# Mutations in an antibody Fv directed at a glutaredoxin family protein

The target was a glutaredoxin family protein from Aquabacterium sp.

Target sequence: MTQPASPPPRSSLWGLAVVLLLVFGGMQAWTWWRHERQGEAVKALAQPDQITMYTTTTCPYCAKAKVWLNGHGVPWRECNIDLDATCRATFEAQGAPGVPLLQVKGHWQLGFDPLWLTRALQTEPRQPSPSTDRSPRP

Starting Fv, numbered sequentially along each chain: VH: QVQLQQWGAGLLKPSETLSLTCAVYGGSIRGVNHSWIRQPPGKGLEWIGEIMYSGRTFYNPSLKSRVTMSVDTSKNQFSLKVSSVTAADTAVYFCARDGLSEDDPMVWGKGTTVTVSS VL: QSVLTQPPSASGTPGQRVSISCSGSSSNIEAQLVWWYQQLPGTAPKLLIFDNNKRPSGVPDRFSGSKSGTSASLAISGLRSEDEADYYCAAFDDDIDALVFGTGTKVTVL

All structures and effects on binding described here came from computational prediction, not from laboratory measurement.

## 1. VL p.Asp97Leu

Relative to the starting design, which served as the first baseline, VL p.Asp97Leu was predicted to bind far worse. In CDR-L3, Asp97 had formed a salt bridge with Lys64 on a target helix. With leucine in its place, the Fv could not be positioned reliably on the target. Leucine is similar in shape to aspartate but carries no charge, so the loss of a partner for the lysine was a likely cause. The mutation was discarded.

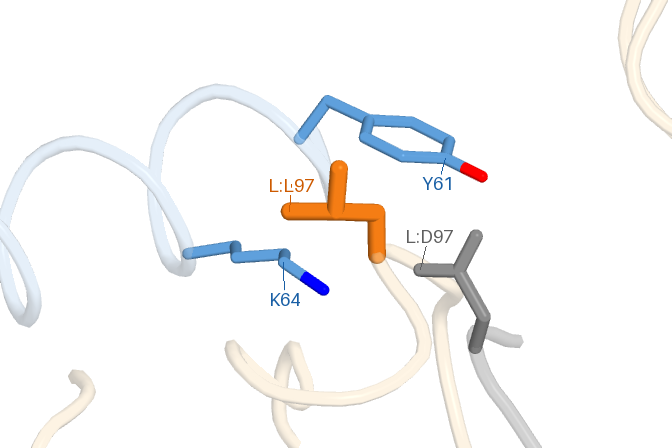
VL p.Asp97Leu laid onto the baseline pose, with the old side chain in gray, the new one in orange, and target Tyr61 and Lys64 in blue. Dashes in these pictures mark polar contacts in a single prediction; the description keeps to bonds found in a majority of the models.

## 2. VL p.Leu33Asp

The prediction for VL p.Leu33Asp marked it as a far poorer binder than the baseline. Leu33 of CDR-L1 had rested against target Ala63 and Val67, which form a small nonpolar patch across one helical turn. The variant had no dependable binding geometry. Aspartate pays a high price for shedding water, and these hydrocarbon side chains probably offered nothing in compensation. Leucine was retained.

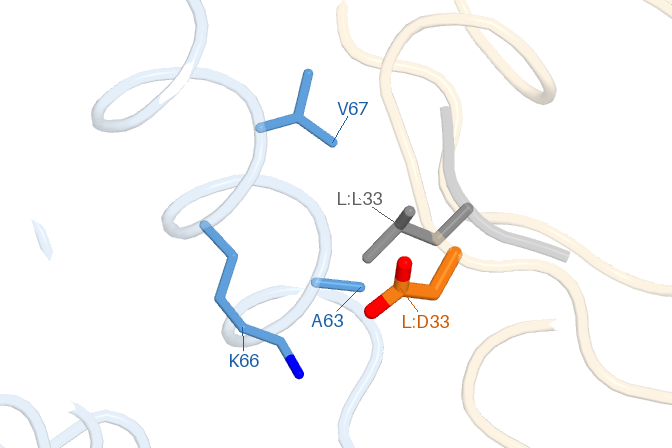
VL p.Leu33Asp superimposed on the baseline pose beside target Ala63, Lys66 and Val67.

## 3. VL p.Phe50Asn

VL p.Phe50Asn was of interest because it severely impaired predicted binding. Although a framework residue, VL Phe50 had packed directly against Thr57 in a target loop, and no trustworthy complex emerged without it. The smaller, polar asparagine presumably could not replace the broad surface of the ring, which may also have supported neighboring binder residues. The starting design remained the baseline.

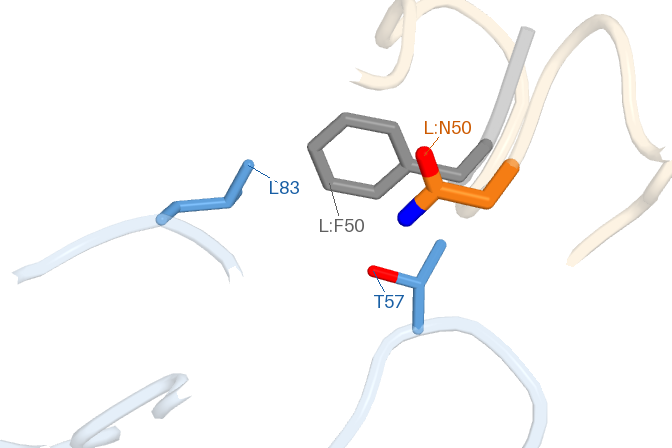
VL p.Phe50Asn shown with target Thr57 and Leu83.

## 4. VH p.Glu102Pro

For VH p.Glu102Pro, the computed consequence for complex formation was a gain. Glutamate at this CDR-H3 position had only grazed target Asp82, and proline did the same, so direct contacts did not explain the result. Proline restricts the backbone and may have held the loop in a shape suited to binding. Removing a negative charge near the target aspartate could also have helped. The mutation was carried forward into the new baseline.

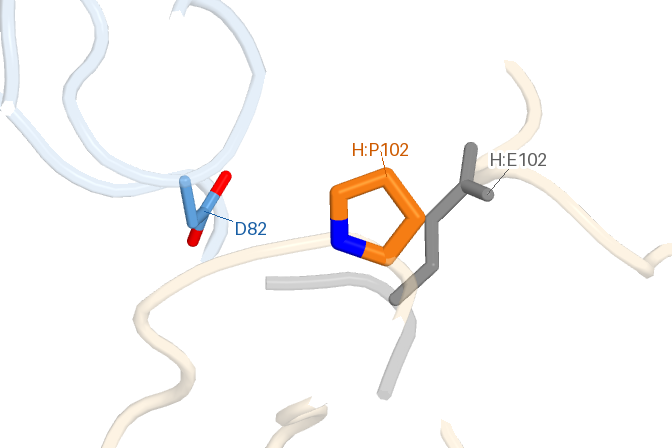
VH p.Glu102Pro shown with target Asp82.

## 5. VH p.Arg56Glu

Carrying VH p.Arg56Glu, the binder was expected to attach much less firmly than the baseline. Arg56 of CDR-H2 had lain against Leu110 in a target strand and formed a hydrogen bond to its backbone. The glutamate variant could not be placed with any certainty. A shorter, negatively charged side chain would cover the leucine less well and could be repelled by backbone carbonyl oxygens, either of which might have contributed. The mutation was not kept.

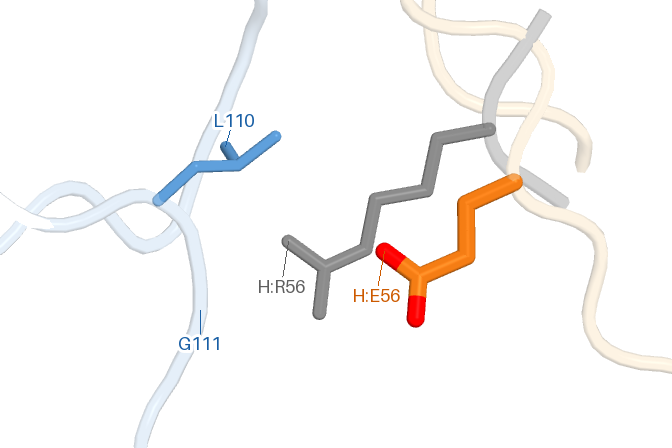
VH p.Arg56Glu shown with target Leu110 and Gly111.

## 6. VH p.Pro102Asn

VH p.Pro102Asn yielded a binder that was modelled to grip the target less firmly than the baseline. Proline had made only glancing contact with target Asp82, while asparagine brushed both Asp82 and Leu83 without engaging either. Because both side chains are neutral, the comparison suggested that proline offered something beyond the absence of a charge, plausibly a stiffer CDR-H3. Proline stayed in the baseline.

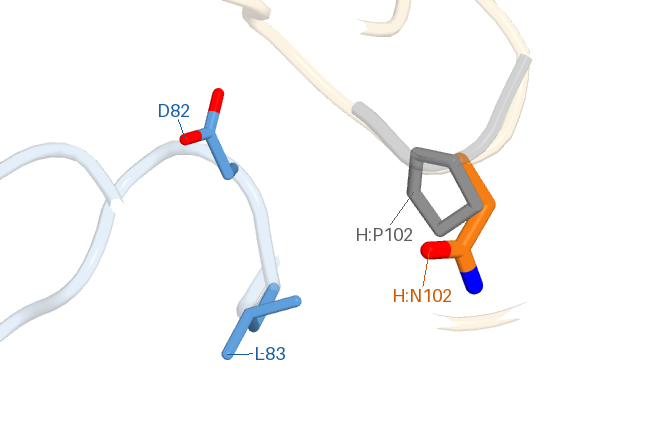
VH p.Pro102Asn shown with target Asp82 and Leu83.

## 7. VH p.Leu100Lys

Compared with the baseline, VH p.Leu100Lys was predicted to bind better. Leu100 of CDR-H3 had formed a hydrogen bond through its backbone to target Arg88. Lysine kept that bond and added a backbone hydrogen bond to target Asp82, while neighboring VH Ser101 came to pack against Arg88.

The new bond did not involve the lysine side chain, so it was no evidence of a charge pair. One interpretation was that replacing a bulky hydrophobic group let the loop settle more comfortably against this charged part of the target. The mutation joined VH Pro102 in the baseline.

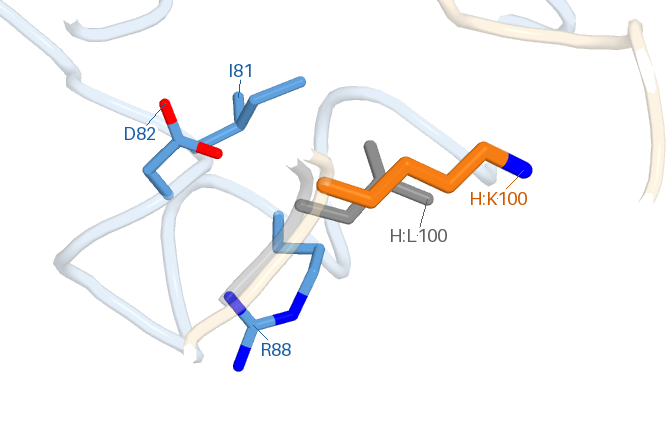
VH p.Leu100Lys shown with target Ile81, Asp82 and Arg88.

## 8. VH p.Gly31Ala

The prediction for VH p.Gly31Ala classed it as a weaker binder than the baseline. Gly31 of CDR-H1 had lightly touched target Ile81, Phe91, Ala96, Pro97 and Gly98, whereas alanine remained near Phe91 alone. A salt bridge appeared between VH Lys100 and target Glu92 but evidently did not compensate. The added methyl group may have prevented a close approach to the target loop or disfavored a backbone shape available to glycine. Glycine was retained.

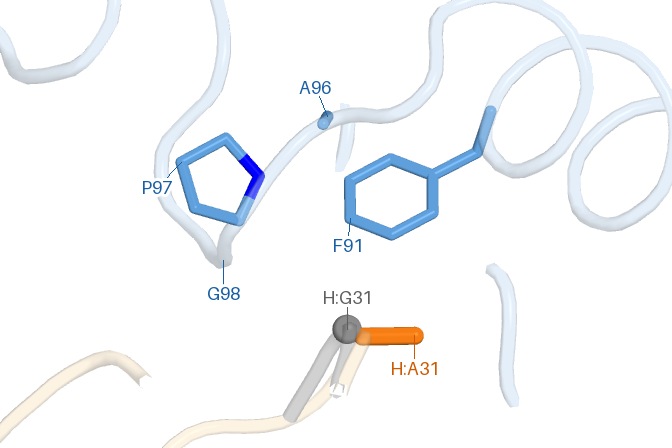
VH p.Gly31Ala shown with target Phe91, Ala96, Pro97 and Gly98.

## 9. VH p.Phe58His

VH p.Phe58His was of interest because it improved predicted binding. Both rings at this CDR-H2 position packed against Tyr61 on a target helix, and in the histidine variant VH Glu50 also closed onto that tyrosine. Histidine preserves a flat aromatic face while being smaller and more polar, which may have made it easier to accommodate the glutamate alongside. The mutation was adopted, giving a baseline with VH His58, Lys100 and Pro102.

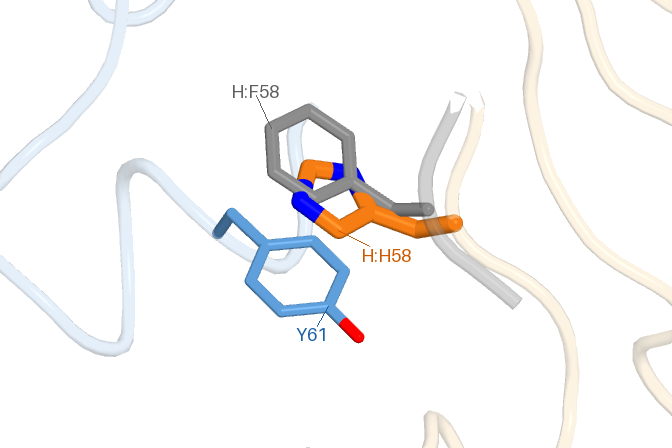
VH p.Phe58His shown with target Tyr61.

## 10. VH p.Lys100Ala

With VH p.Lys100Ala, the binder was expected to attach about as firmly as the baseline. The backbone hydrogen bonds to target Asp82 and Arg88 gave way to marginal contact with those residues and Ile81. Elsewhere, VH Asp98 gained packing against target Thr56, as did VL Leu33 against target Lys66, which may have offset the loss.

The tolerance of alanine suggested that a positive charge was not required here, and that the gain in round 7 might have owed more to removing leucine. Lysine remained in the baseline.

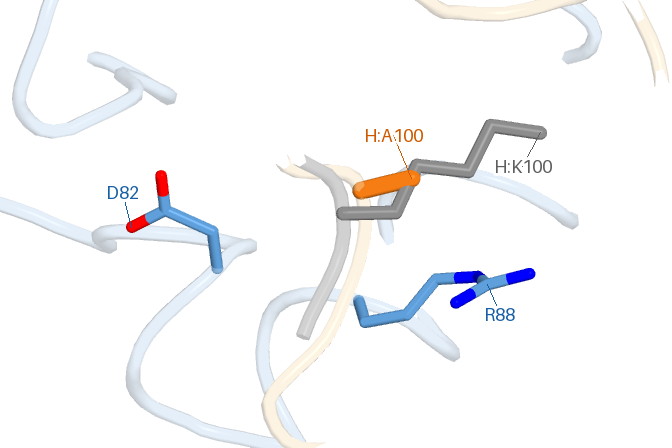
VH p.Lys100Ala shown with target Asp82 and Arg88.

## 11. VH p.Asn33Ser

VH p.Asn33Ser produced a binder whose modelled grip was far weaker than that of the baseline. Asn33 of CDR-H1 had formed a hydrogen bond to the backbone of target Val99, but serine made no consistent contact. Other interactions also disappeared: VH Trp47 with target Tyr61, VH Met52 with target Leu110, and the backbone bond from VH Lys100 to target Arg88. Serine was probably too short to reach the target backbone, and the scattered losses suggested that asparagine helped to position VH as a whole. The mutation was rejected.

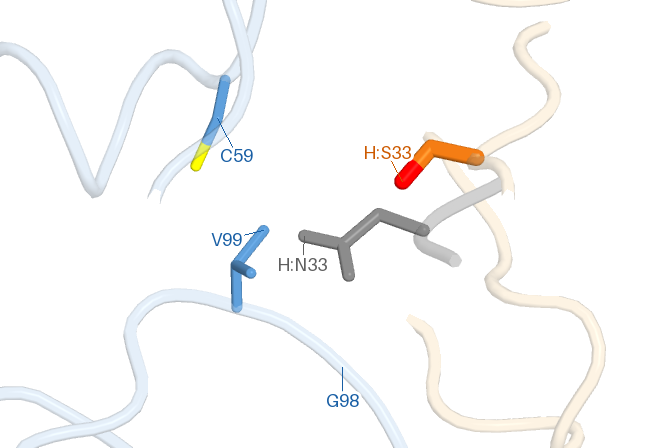
VH p.Asn33Ser shown with target Cys59, Gly98 and Val99.

## 12. VH p.Arg56Ile

Relative to the baseline, VH p.Arg56Ile was predicted to bind about equally well. In this baseline, arginine packed against target Leu110 without its earlier hydrogen bond. Isoleucine preserved that packing, although the backbone bond between VH Lys100 and target Arg88 was lost.

Together with round 5, this suggested that the position mainly needed nonpolar surface, supplied by either isoleucine or the long stem of arginine, and did not accept an acidic group. The baseline kept arginine.

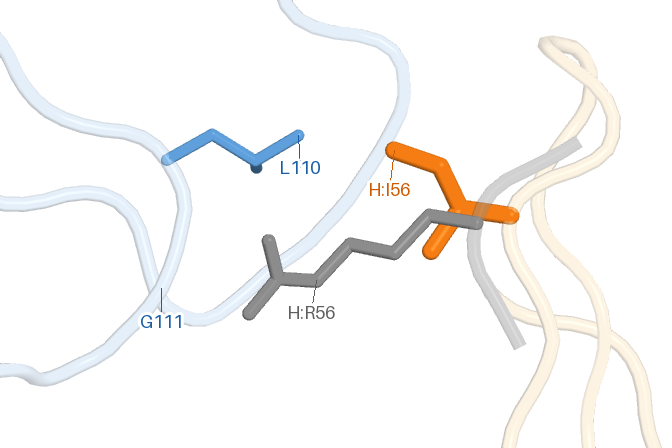
VH p.Arg56Ile shown with target Leu110 and Gly111.

## 13. VL p.Gln32Leu

The prediction for VL p.Gln32Leu indicated a much poorer binder than the baseline. Gln32 of CDR-L1 had packed against target Val67. Leucine instead lay against target Lys64, which also gained a salt bridge with VL Asp94. These contacts did not readily explain so large a decline, although leaving Val67 or losing the polar amide may have disturbed the fit of the loop along the helix. As in round 8, an extra salt bridge did not ensure a better prediction. Glutamine was retained.

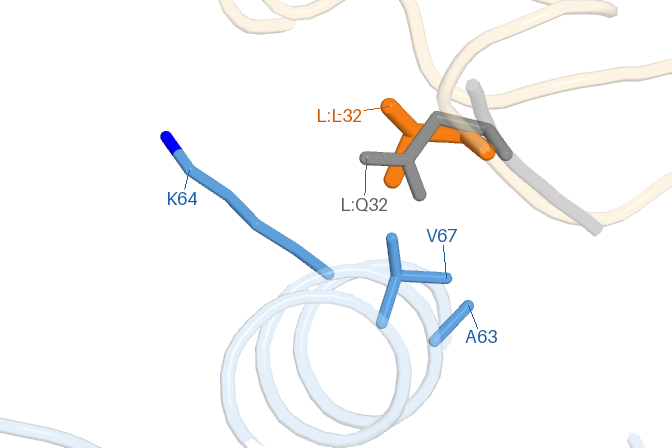
VL p.Gln32Leu shown with target Ala63, Lys64 and Val67.

## 14. VL p.Gln32Trp

For VL p.Gln32Trp, the computed consequence for complex formation was a large loss. Whereas glutamine had fitted against target Val67, the tryptophan variant adopted no reliable orientation on the target. The rigid indole may have been too bulky for the space beside the helix. Since the smaller leucine had also fared badly, a need for a slender, flexible side chain with a polar tip accounted for both results better than size alone. The baseline was unchanged.

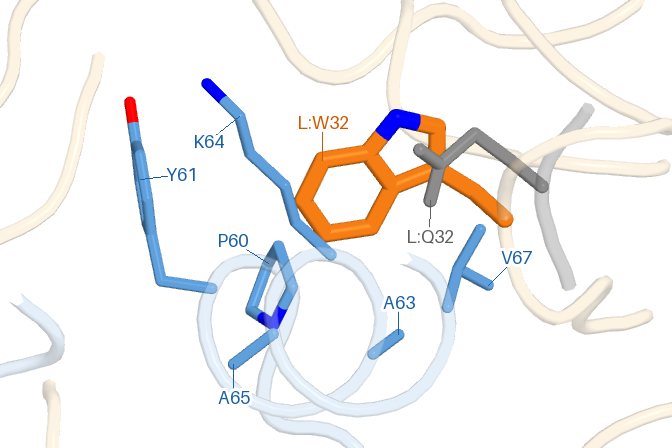
VL p.Gln32Trp overlaid on the baseline pose with target Pro60, Tyr61, Ala63, Lys64, Ala65 and Val67.

## 15. VH p.Asp98Asn

VH p.Asp98Asn was of interest because it sharply reduced predicted binding. Asp98 of CDR-H3 had formed hydrogen bonds with target Thr56 and Thr58, whereas asparagine merely skimmed Thr58. Further along the loop, VH Ser101 gained a backbone hydrogen bond to target Asp82, and VH Lys100 lost its bond to target Arg88.

Asparagine is nearly the same size as aspartate, but it lacks the charge and exchanges an acceptor oxygen for a donor group. The threonines therefore appeared to favor a carboxylate. The mutation was discarded.

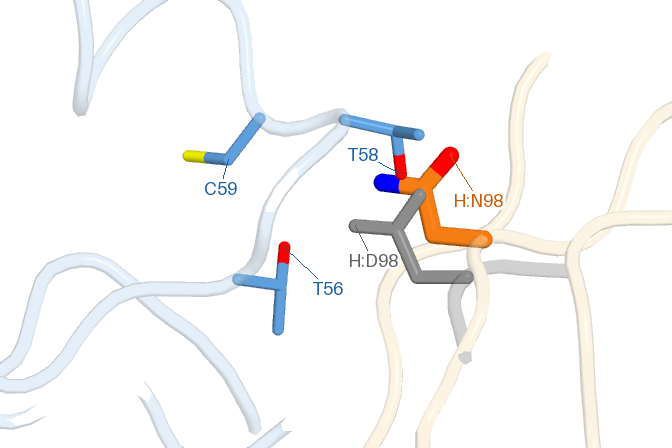
VH p.Asp98Asn shown with target Thr56, Thr58 and Cys59.

## Final design and target preferences

The best design was the baseline established in round 9, which carried VH p.Phe58His, p.Leu100Lys and p.Glu102Pro with an unchanged VL. It was predicted to bind far better than the starting Fv, and its interface was modelled with confidence.

Final sequence: VH: QVQLQQWGAGLLKPSETLSLTCAVYGGSIRGVNHSWIRQPPGKGLEWIGEIMYSGRTHYNPSLKSRVTMSVDTSKNQFSLKVSSVTAADTAVYFCARDGKSPDDPMVWGKGTTVTVSS VL: QSVLTQPPSASGTPGQRVSISCSGSSSNIEAQLVWWYQQLPGTAPKLLIFDNNKRPSGVPDRFSGSKSGTSASLAISGLRSEDEADYYCAAFDDDIDALVFGTGTKVTVL

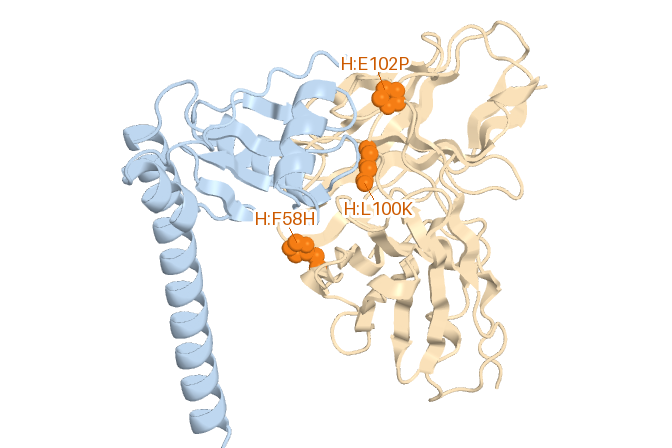
The whole final complex, with the target in pale blue, the binder in pale orange and the side chains that differ from the start as orange spheres.

The predictions favored closely matched polar groups at the anchoring positions: a carboxylate at VH 98 for target Thr56 and Thr58, asparagine at VH 33 for the backbone of target Val99, and an acidic residue at VL 97 for target Lys64. They also favored hydrophobic VL Leu33 and flexible, polar VL Gln32 against the target helix around Val67, and aromatic VL Phe50 against target Thr57. VL Trp35 and Phe92 packed broadly around target Pro60, but their importance was not tested.

The predicted gains came from a small polar ring at VH 58 beside target Tyr61, a rigid proline at VH 102, and lysine in place of leucine at VH 100, where alanine served about as well. At VH 56, either arginine or isoleucine provided suitable packing against target Leu110.

The predictions argued against placing acidic groups beside the target's nonpolar patches, shortening or neutralizing the polar anchors, enlarging VH Gly31, or introducing bulky hydrophobic residues at VL 32.